Biochemist: The target is the PIN domain-containing protein from Bacteria, and the binder is a nanobody.
Target sequence: MIFYYLDASAWVKRYYQEDGTSWIQSLFTHKQVLACSSLGMIEVMATLSRKRKALEISLSQSKLKAQELEDDWKHFIQVQMTDAIVHIAKELTMKLSLRGSDAVHLSSALLLQRRFAKKSEQLVMVTSDHELKEAAKSSRLDVIDPTEQIDINMS
Starting nanobody: QVQLVESGGGSVQAGGSLRLSCAASGKTFLIKVMGWFRQAPGKEREGVAALDVSSGKTYYADSVKGRFTVSLDNAKNTVYLQMNSLKPEDTALYYCAASHLEPSKSSGRVPFPYWGQGTQVTVSA

Computed backbone of the complex, before any changes:
Amino acid sequence: MIFYYLDASAWVKRYYQEDGTSWIQSLFTHKQVLACSSLGMIEVMATLSRKRKALEISLSQSKLKAQELEDDWKHFIQVQMTDAIVHIAKELTMKLSLRGSDAVHLSSALLLQRRFAKKSEQLVMVTSDHELKEAAKSSRLDVIDPTEQIDINMS
Amino acid sequence: QVQLVESGGGSVQAGGSLRLSCAASGKTFLIKVMGWFRQAPGKEREGVAALDVSSGKTYYADSVKGRFTVSLDNAKNTVYLQMNSLKPEDTALYYCAASHLEPSKSSGRVPFPYWGQGTQVTVSA
Repeated sequence: MIFYYLDASAWVKRYYQEDGTSWIQSLFTHKQVLACSSLGMIEVMATLSRKRKALEISLSQSKLKAQELEDDWKHFIQVQMTDAIVHIAKELTMKLSLRGSDAVHLSSALLLQRRFAKKSEQLVMVTSDHELKEAAKSSRLDVIDPTEQIDINMS
Repeated sequence: QVQLVESGGGSVQAGGSLRLSCAASGKTFLIKVMGWFRQAPGKEREGVAALDVSSGKTYYADSVKGRFTVSLDNAKNTVYLQMNSLKPEDTALYYCAASHLEPSKSSGRVPFPYWGQGTQVTVSA
């Protein structure tokens, strides 16, 4: 079984059409096991708000997508911002020169890999953020960037 | 983690045949689709063939249909590409690739996150 940890850069593609959206949406249509930090919920909401203010989506679409985000979140493995997460994130920011949000996502993914991944299970970090992608690779996580996928149509 | 190692590349005259092999190791139970890609100098990497491990469904690029055959040996976790009636335009670096996702039911698309290092195929006139 595969666990997909989505950071905000990847997760937002579910609600806003851009490069990588079809790959992200396939995770939802195939009912894959998805995870994110509770910080990610706030980040995706903030991104939808900014796109509304920039007139890239309407107010009504923003509200619809915010509701879809809330509904989707109910089915995620939700990683809370505990003292343990903050401790790991602090170490990662010093070691890898990460922004705070990236360090929270990386620490959350690493915690899930340690706690729940067994030999028959694998965590995959999903992000299009360059700094987080590189930090996850150096931390020995499997990483997918939905914008870099080369695909085949097998229909 | 999945590791892919290609072999079987080489030089052959037009009209000849080669069989490429790609051995998968590591967490091979994750693999749902195996595929072959190629990249000629100065060109973008393109899909050549793919096989859905569970259904046996295959894909072939139009340029290779009828000449190339993809197959799987589950016991050895090895995918093969039998290339017959080779043409100079088949000259490329051939990559094995794998996906842990089944083809999308709505679009049929399969992204490939796992890659081998490539094996060279050269077809002389």
Structures and binding outcomes here are all computed, with no measured affinities behind them. Take P103F+G108N+Y114E first, numbering straight along the chain. All three positions are in the binder's CDR3. What do the old residues touch, and if these changes were made, would you call the result a stronger or weaker binder?

Structural biologist: The starting pose is too uncertain to say what P103, G108 or Y114 touches. The prediction is weaker, so the starting design stays the current lead. The mutant has no reliable pose either, so the contacts explain nothing, and the three changes can't be told apart.

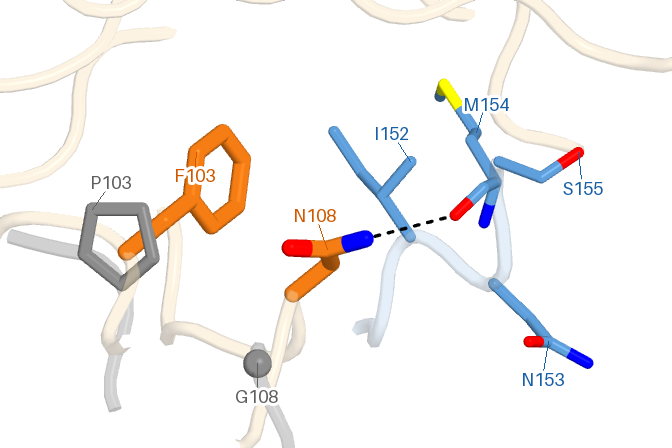
Close-up of P103F and G108N, with the old side chains in gray, the new ones in orange and target residues I152, N153, M154 and S155 in blue. Only one of the repeated predictions is pictured each time, with dashes for its possible hydrogen bonds; the text goes by what most predictions agree on, which may be fewer bonds.

Biochemist: Now G108N alone, on that same starting design, where G108's contacts are still unknown. Is it correct to say that this mutant outperforms the current lead in binding the target?

Structural biologist: Correct, as a prediction; it is plainly better, and G108N is carried forward. The model now settles on a pose. N108 pairs backbone to backbone with the target's I152, and its side chain packs against N153. Glycine has no side chain to offer there, which probably matters.

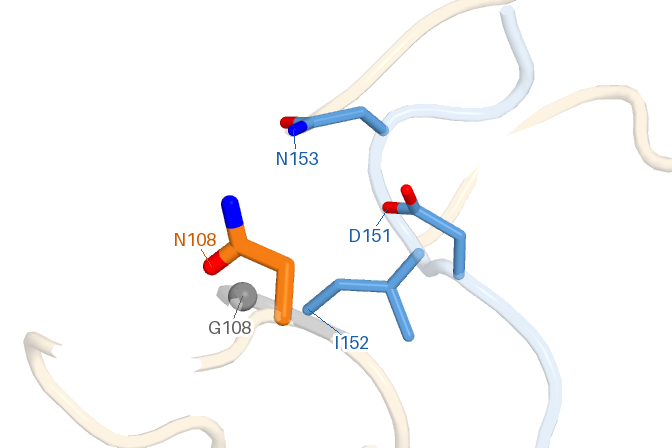
Close-up of G108N, with the old binder laid onto the new pose, near target residues D151, I152 and N153.

Biochemist: Next, H100F+R109S+P111N, all in CDR3. In the current lead, H100 packs against the target's I2, Y4 and I144. R109 hydrogen-bonds to the backbone of Q149 and lies along Q149, I150 and D151. P111 contacts W23, I144 and Q149. Can this mutant out-bind the current lead?

Structural biologist: Yes, by a wide margin in the predictions, and all three changes are kept. F100 now packs on the target's I2, Q122, V124, D142 and I144. S109 makes only slight contact. N111 touches I144, its side chain hydrogen-bonds to the backbone of D145, and its own backbone bonds to Q149. N108 also gains a hydrogen bond to N153, while the binder's K27 and F29 lose their contacts with E121 and Q122. Phenylalanine probably suits the nonpolar residues near position 100 better than histidine, but the three changes share the credit.

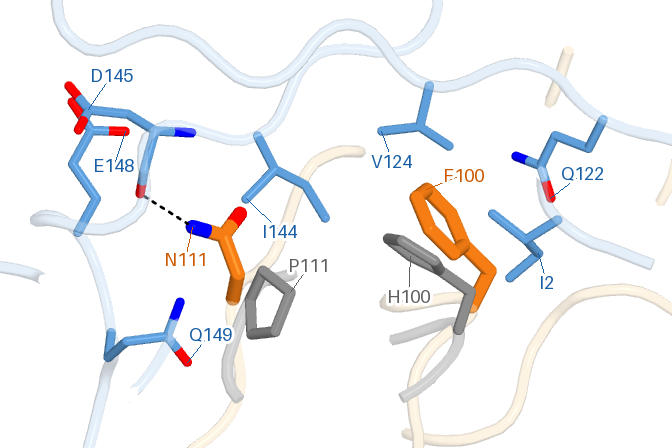
Close-up of H100F and P111N, with target residues I2, Q122, V124, I144, D145, E148 and Q149.

Biochemist: Consider L101V+N108D+F112Y, again in CDR3. L101 packs on the target's W23 and I144, and F112 on I150 and I152. N108 has its backbone pairing with I152 and its side-chain bond to N153. Where does this mutant land relative to the current lead?

Structural biologist: Far below it, by prediction, so the lead is unchanged. No dependable pose remains to show new contacts. Valine is smaller than leucine, aspartate brings a negative charge, and tyrosine adds a polar group beside two isoleucines. Any of these might hurt, and this mutant can't say which does.

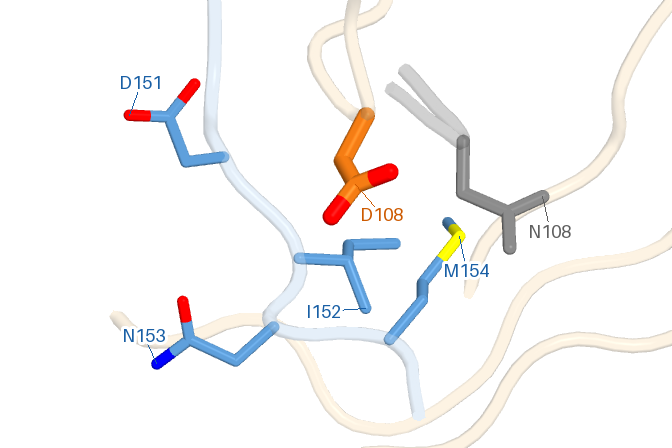
Close-up of N108D, with target residues D151, I152, N153 and M154.

Biochemist: What about A50L+Y114S? A50, in CDR2, lightly touches the target's I152 and M154. Y114, in CDR3, hydrogen-bonds to Q122 and D142 and packs on D142. Is this mutant predicted to be the better binder?

Structural biologist: No, it is predicted to be much worse, and neither change is kept. The pose is no longer trustworthy. Serine is far smaller than tyrosine and has no aromatic ring, so contact with D142 may be lost, but the larger leucine at 50 could also be at fault.

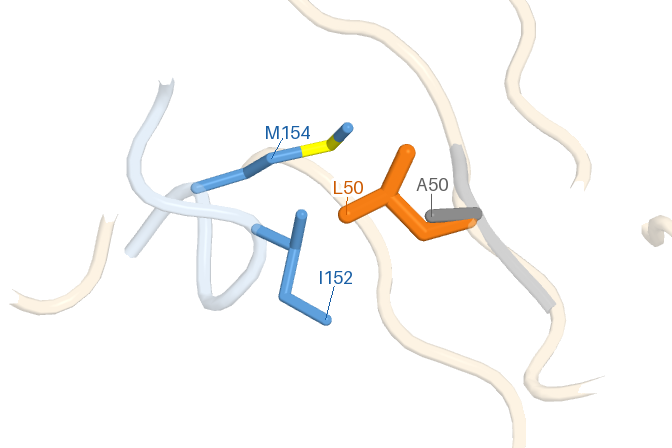
Close-up of A50L, with the variant laid onto the earlier design's pose, near target residues I152 and M154.

Biochemist: Try T28F, in CDR1, where T28 has no lasting contact with the target. If this change were made, would you call the result a stronger or weaker binder?

Structural biologist: Much weaker, according to the model, so T28 stays. The mutant has no reliable pose, and since the old residue touches nothing, the contacts don't explain the drop.

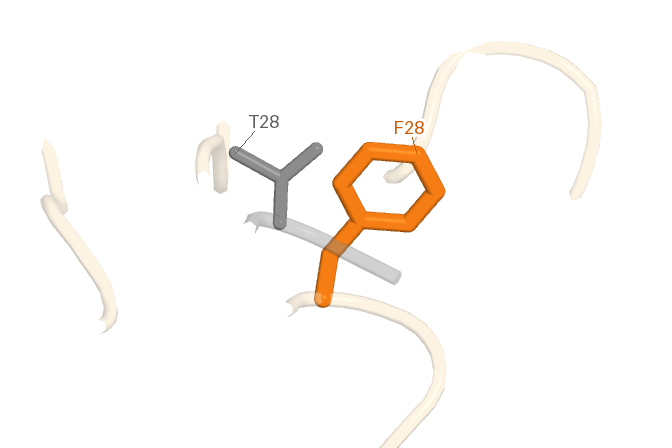
Close-up of T28F, with no target residue close enough to be drawn.

Biochemist: Now Y59L+S107L+F112L. Y59, in CDR2, packs on the target's I152. In CDR3, S107 grazes D151 and F112 packs on I150 and I152. Is it correct to say that this mutant outperforms the current lead?

Structural biologist: Incorrect; it is predicted to fall far short, and the lead stands. Again there is no pose to trust. Two aromatic rings beside I150 and I152 are gone, a likely cost, though S107L may contribute.

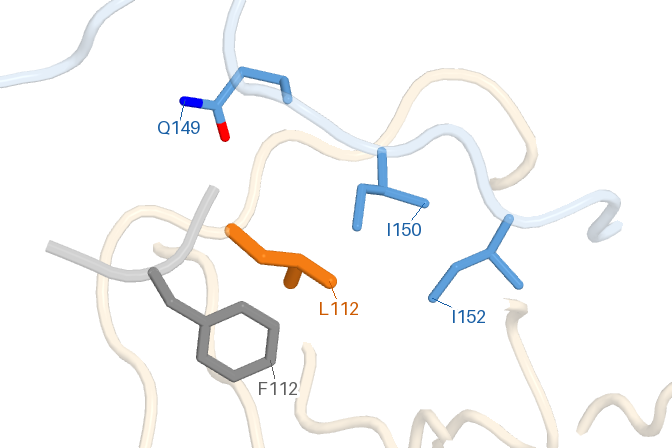
Close-up of F112L, with target residues Q149, I150 and I152.

Biochemist: N108G puts glycine back in CDR3. N108 pairs by backbone with the target's I152, and its side chain bonds to and packs on N153. Can this mutant out-bind the current lead?

Structural biologist: No, it falls far short in the predictions, and N108 stays. The pose becomes unreliable. This is a single change, so the loss belongs to position 108. Glycine can't supply the side-chain bond to N153, which is the likeliest reason.

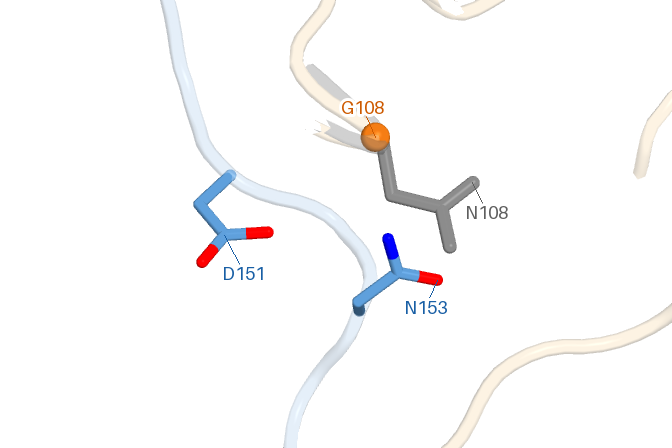
Close-up of N108G, with target residues D151 and N153.

Biochemist: Then P103A, also in CDR3, where P103 packs on the target's I152. Where does this mutant land relative to the current lead?

Structural biologist: Far below it, as computed, so P103 is kept. No confident contacts remain to compare. Alanine offers less nonpolar surface to I152 than proline does, and that probably counts against it.

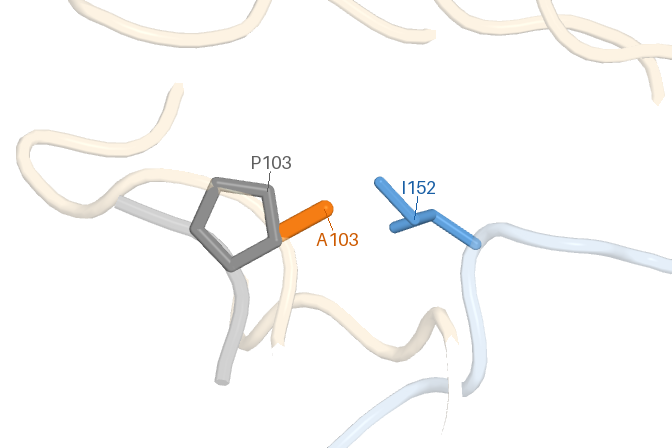
Close-up of P103A, with the variant laid onto the earlier design's pose, near target residue I152.

Biochemist: I31L is a subtle change in CDR1, and I31 has no steady contact with the target. Is this mutant predicted to be the better binder?

Structural biologist: Yes, plainly better by prediction, and L31 joins the current lead. Yet L31 has no steady contact either, and the binder's N111 loses its backbone bond to Q149. The contacts don't account for the gain.

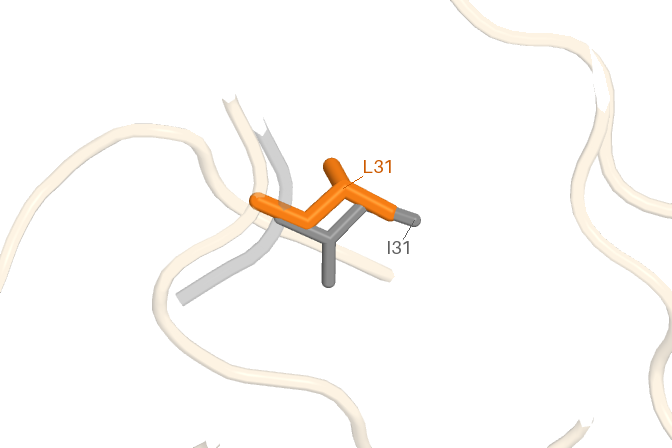
Close-up of I31L, with no target residue close enough to be drawn.

Biochemist: With L31 in place, take T28F again. T28 still touches nothing steadily. If this change were made now, would you call the result a stronger or weaker binder?

Structural biologist: Neither; it is predicted to be comparable, so the lead keeps T28. F28 finds no steady contact with the target. The same change was very costly when residue 31 was isoleucine, so its effect seems to depend on that neighbor, in a way the contacts don't show.

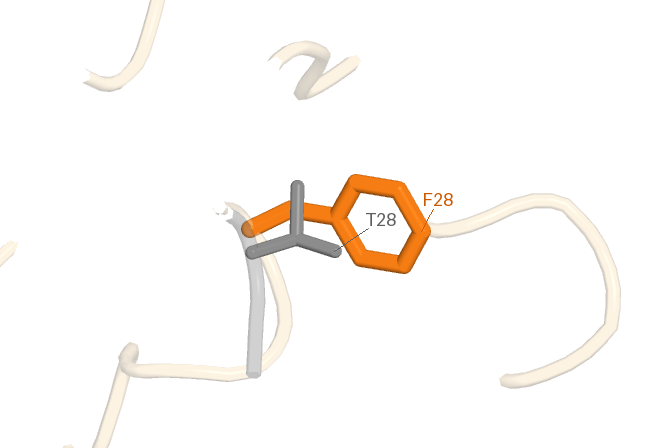
Close-up of T28F on the later lead, with no target residue close enough to be drawn.

Biochemist: L101Y changes CDR3 where L101 packs on the target's I144. Is it correct to say that this mutant outperforms the current lead?

Structural biologist: Incorrect; it is predicted to be far weaker, and L101 remains. The pose can't be relied on. Tyrosine is bulkier and more polar than leucine, so it probably fits poorly beside I144.

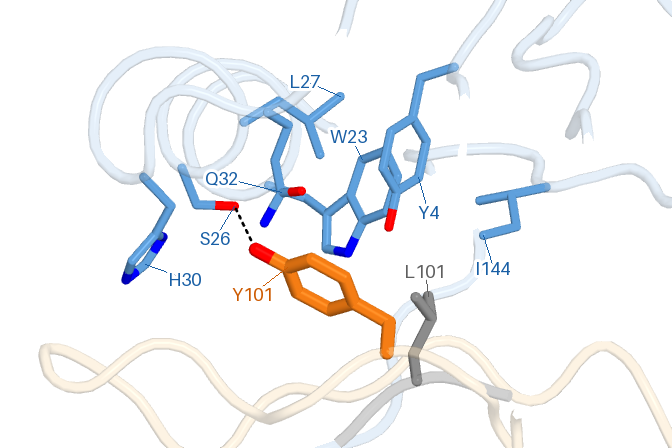
Close-up of L101Y, with target residues Y4, W23, S26, L27, H30, Q32 and I144.

Biochemist: F100H restores the original CDR3 histidine. F100 packs on the target's I2, Q122, V124, D142 and I144. Can this mutant out-bind the current lead?

Structural biologist: No, the prediction puts it far behind, so F100 stays. There is no firm pose for H100. Histidine is smaller and more polar, a likely handicap beside I2, V124 and I144. As a single change, this shows that the present lead depends on F100.

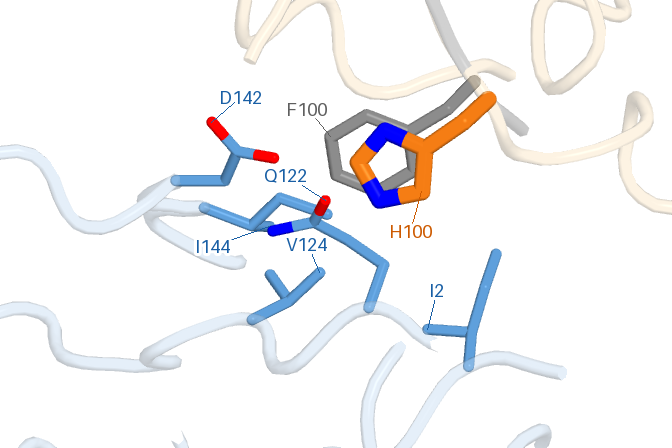
Close-up of F100H, with target residues I2, Q122, V124, D142 and I144.

Biochemist: L101F+P113M alters two CDR3 residues that both pack on the target's I144. Where does this mutant land relative to the current lead?

Structural biologist: Far below it in the predictions, and neither change is kept. Here there is a pose to read. F101 reaches Y4, W23 and I144, and M113 lightly touches V124, D142 and V143. The binder's K27 gains contact with Q122, and Y60 a backbone pairing with S155. But F100 loses Q122, V124 and I144. The bulkier F101 may crowd F100 out, though P113M can't be excluded.

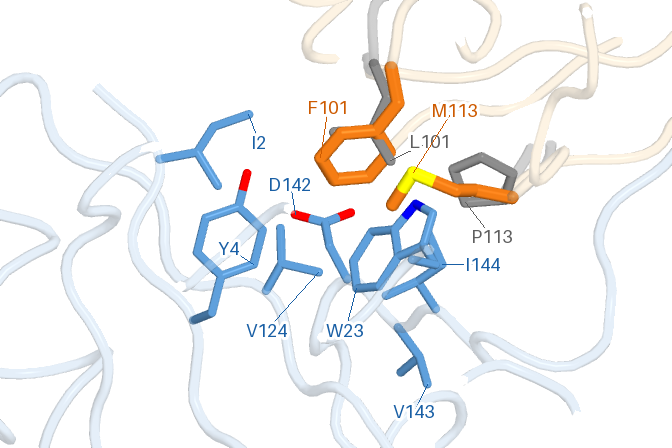
Close-up of L101F and P113M, with target residues I2, Y4, W23, V124, D142, V143 and I144.

Biochemist: S54K+T58I is in CDR2, and neither S54 nor T58 has steady contact with the target. Is this mutant predicted to be the better binder?

Structural biologist: Yes, plainly better by prediction, and both changes are carried forward. K54 and I58 still don't touch the target steadily. Elsewhere on the binder, F37 now packs on M154 and Y59 on N153. Those contacts may help, but how the changes bring them about is unclear, as is each one's share.

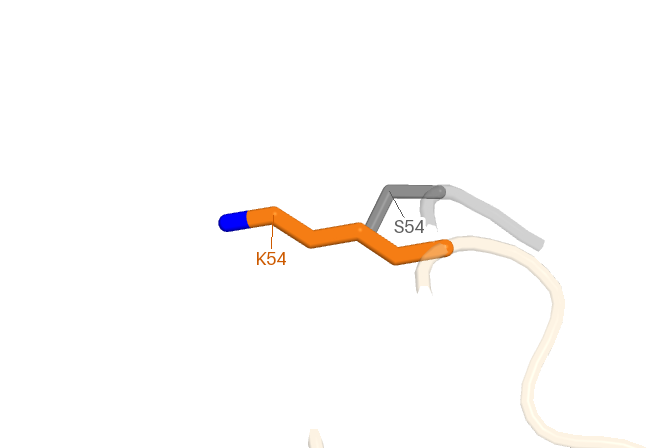
Close-up of S54K, with no target residue close enough to be drawn.

Biochemist: L30S is in CDR1, where L30 just grazes the target's Q122. If this change were made, would you call the result a stronger or weaker binder?

Structural biologist: Neither; the prediction is about level, so L30 stays. S30 loses the faint touch on Q122, while the binder's N111 gains a hydrogen bond to W23. So slight a contact probably had little to give.

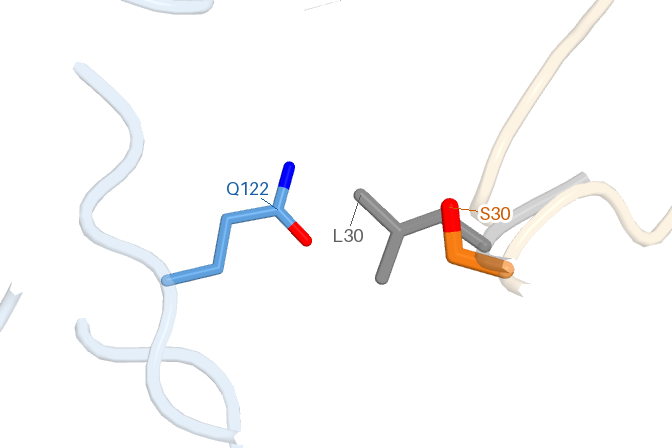
Close-up of L30S, with target residue Q122.

Biochemist: And Y114F, in CDR3? Y114 hydrogen-bonds to the target's D142 and packs on it. Is it correct to say that this mutant outperforms the current lead?

Structural biologist: Incorrect; it is predicted to be far weaker, and Y114 is kept. The pose is lost. Phenylalanine keeps the ring but lacks the hydroxyl, so the missing bond to D142 is the likely cause.

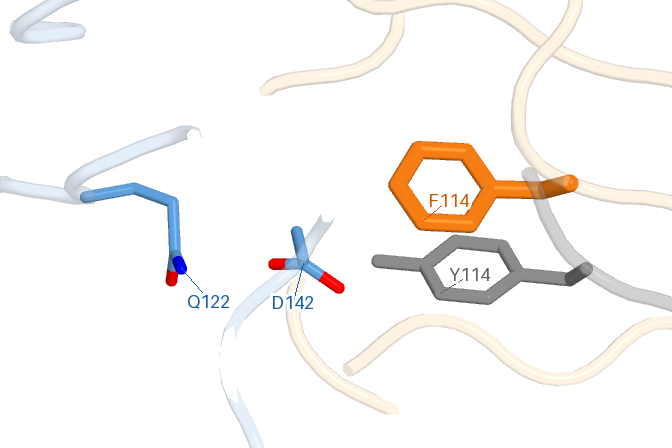
Close-up of Y114F, with target residues Q122 and D142.

Biochemist: So which design finishes best, and what sets it apart from the start?

Structural biologist: The lead carrying G108N, H100F, R109S, P111N, I31L, S54K and T58I. It is predicted to bind far better than the starting design, and its modelled interface is confident.
Final nanobody: QVQLVESGGGSVQAGGSLRLSCAASGKTFLLKVMGWFRQAPGKEREGVAALDVKSGKIYYADSVKGRFTVSLDNAKNTVYLQMNSLKPEDTALYYCAASFLEPSKSSNSVNFPYWGQGTQVTVSA

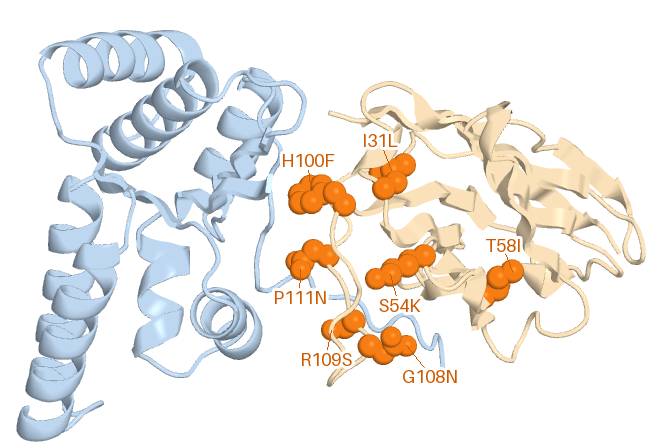
The whole final complex, with the target in pale blue, the binder in pale orange and the side chains that differ from the start as orange spheres.

Biochemist: What does this target want from a binder?

Structural biologist: The predictions favor a CDR3 that carries most of the interface, with CDR2 in support. Position 100 wants a large, nonpolar aromatic, phenylalanine, against the target's Q122, V124, D142 and I144; histidine fails there. Position 101 wants leucine beside W23 and I144. Tyrosine alone fails, and valine and phenylalanine appear only in losing combinations.

Position 108 wants asparagine, for I152 and N153. Glycine fails, and aspartate is doubtful, having been tried only in a group. Position 114 wants tyrosine, ring and hydroxyl together, for D142. Proline at 103 is favored over alanine against I152.

Y59 and F112 set aromatic rings against the 150–153 stretch, and leucine at both, together with S107L, does badly. N111 reaches the backbone of D145, but it arrived with two other changes, so its own worth is unproven. Small A50 sits against I152, and leucine there is suspect but untested alone.

Avoid trimming or swapping side chains that already pack well, and avoid losing polar groups that bond to N153 or D142. Away from the contacts, expect surprises: I31L helps and T28F changes with its background, both without a visible reason.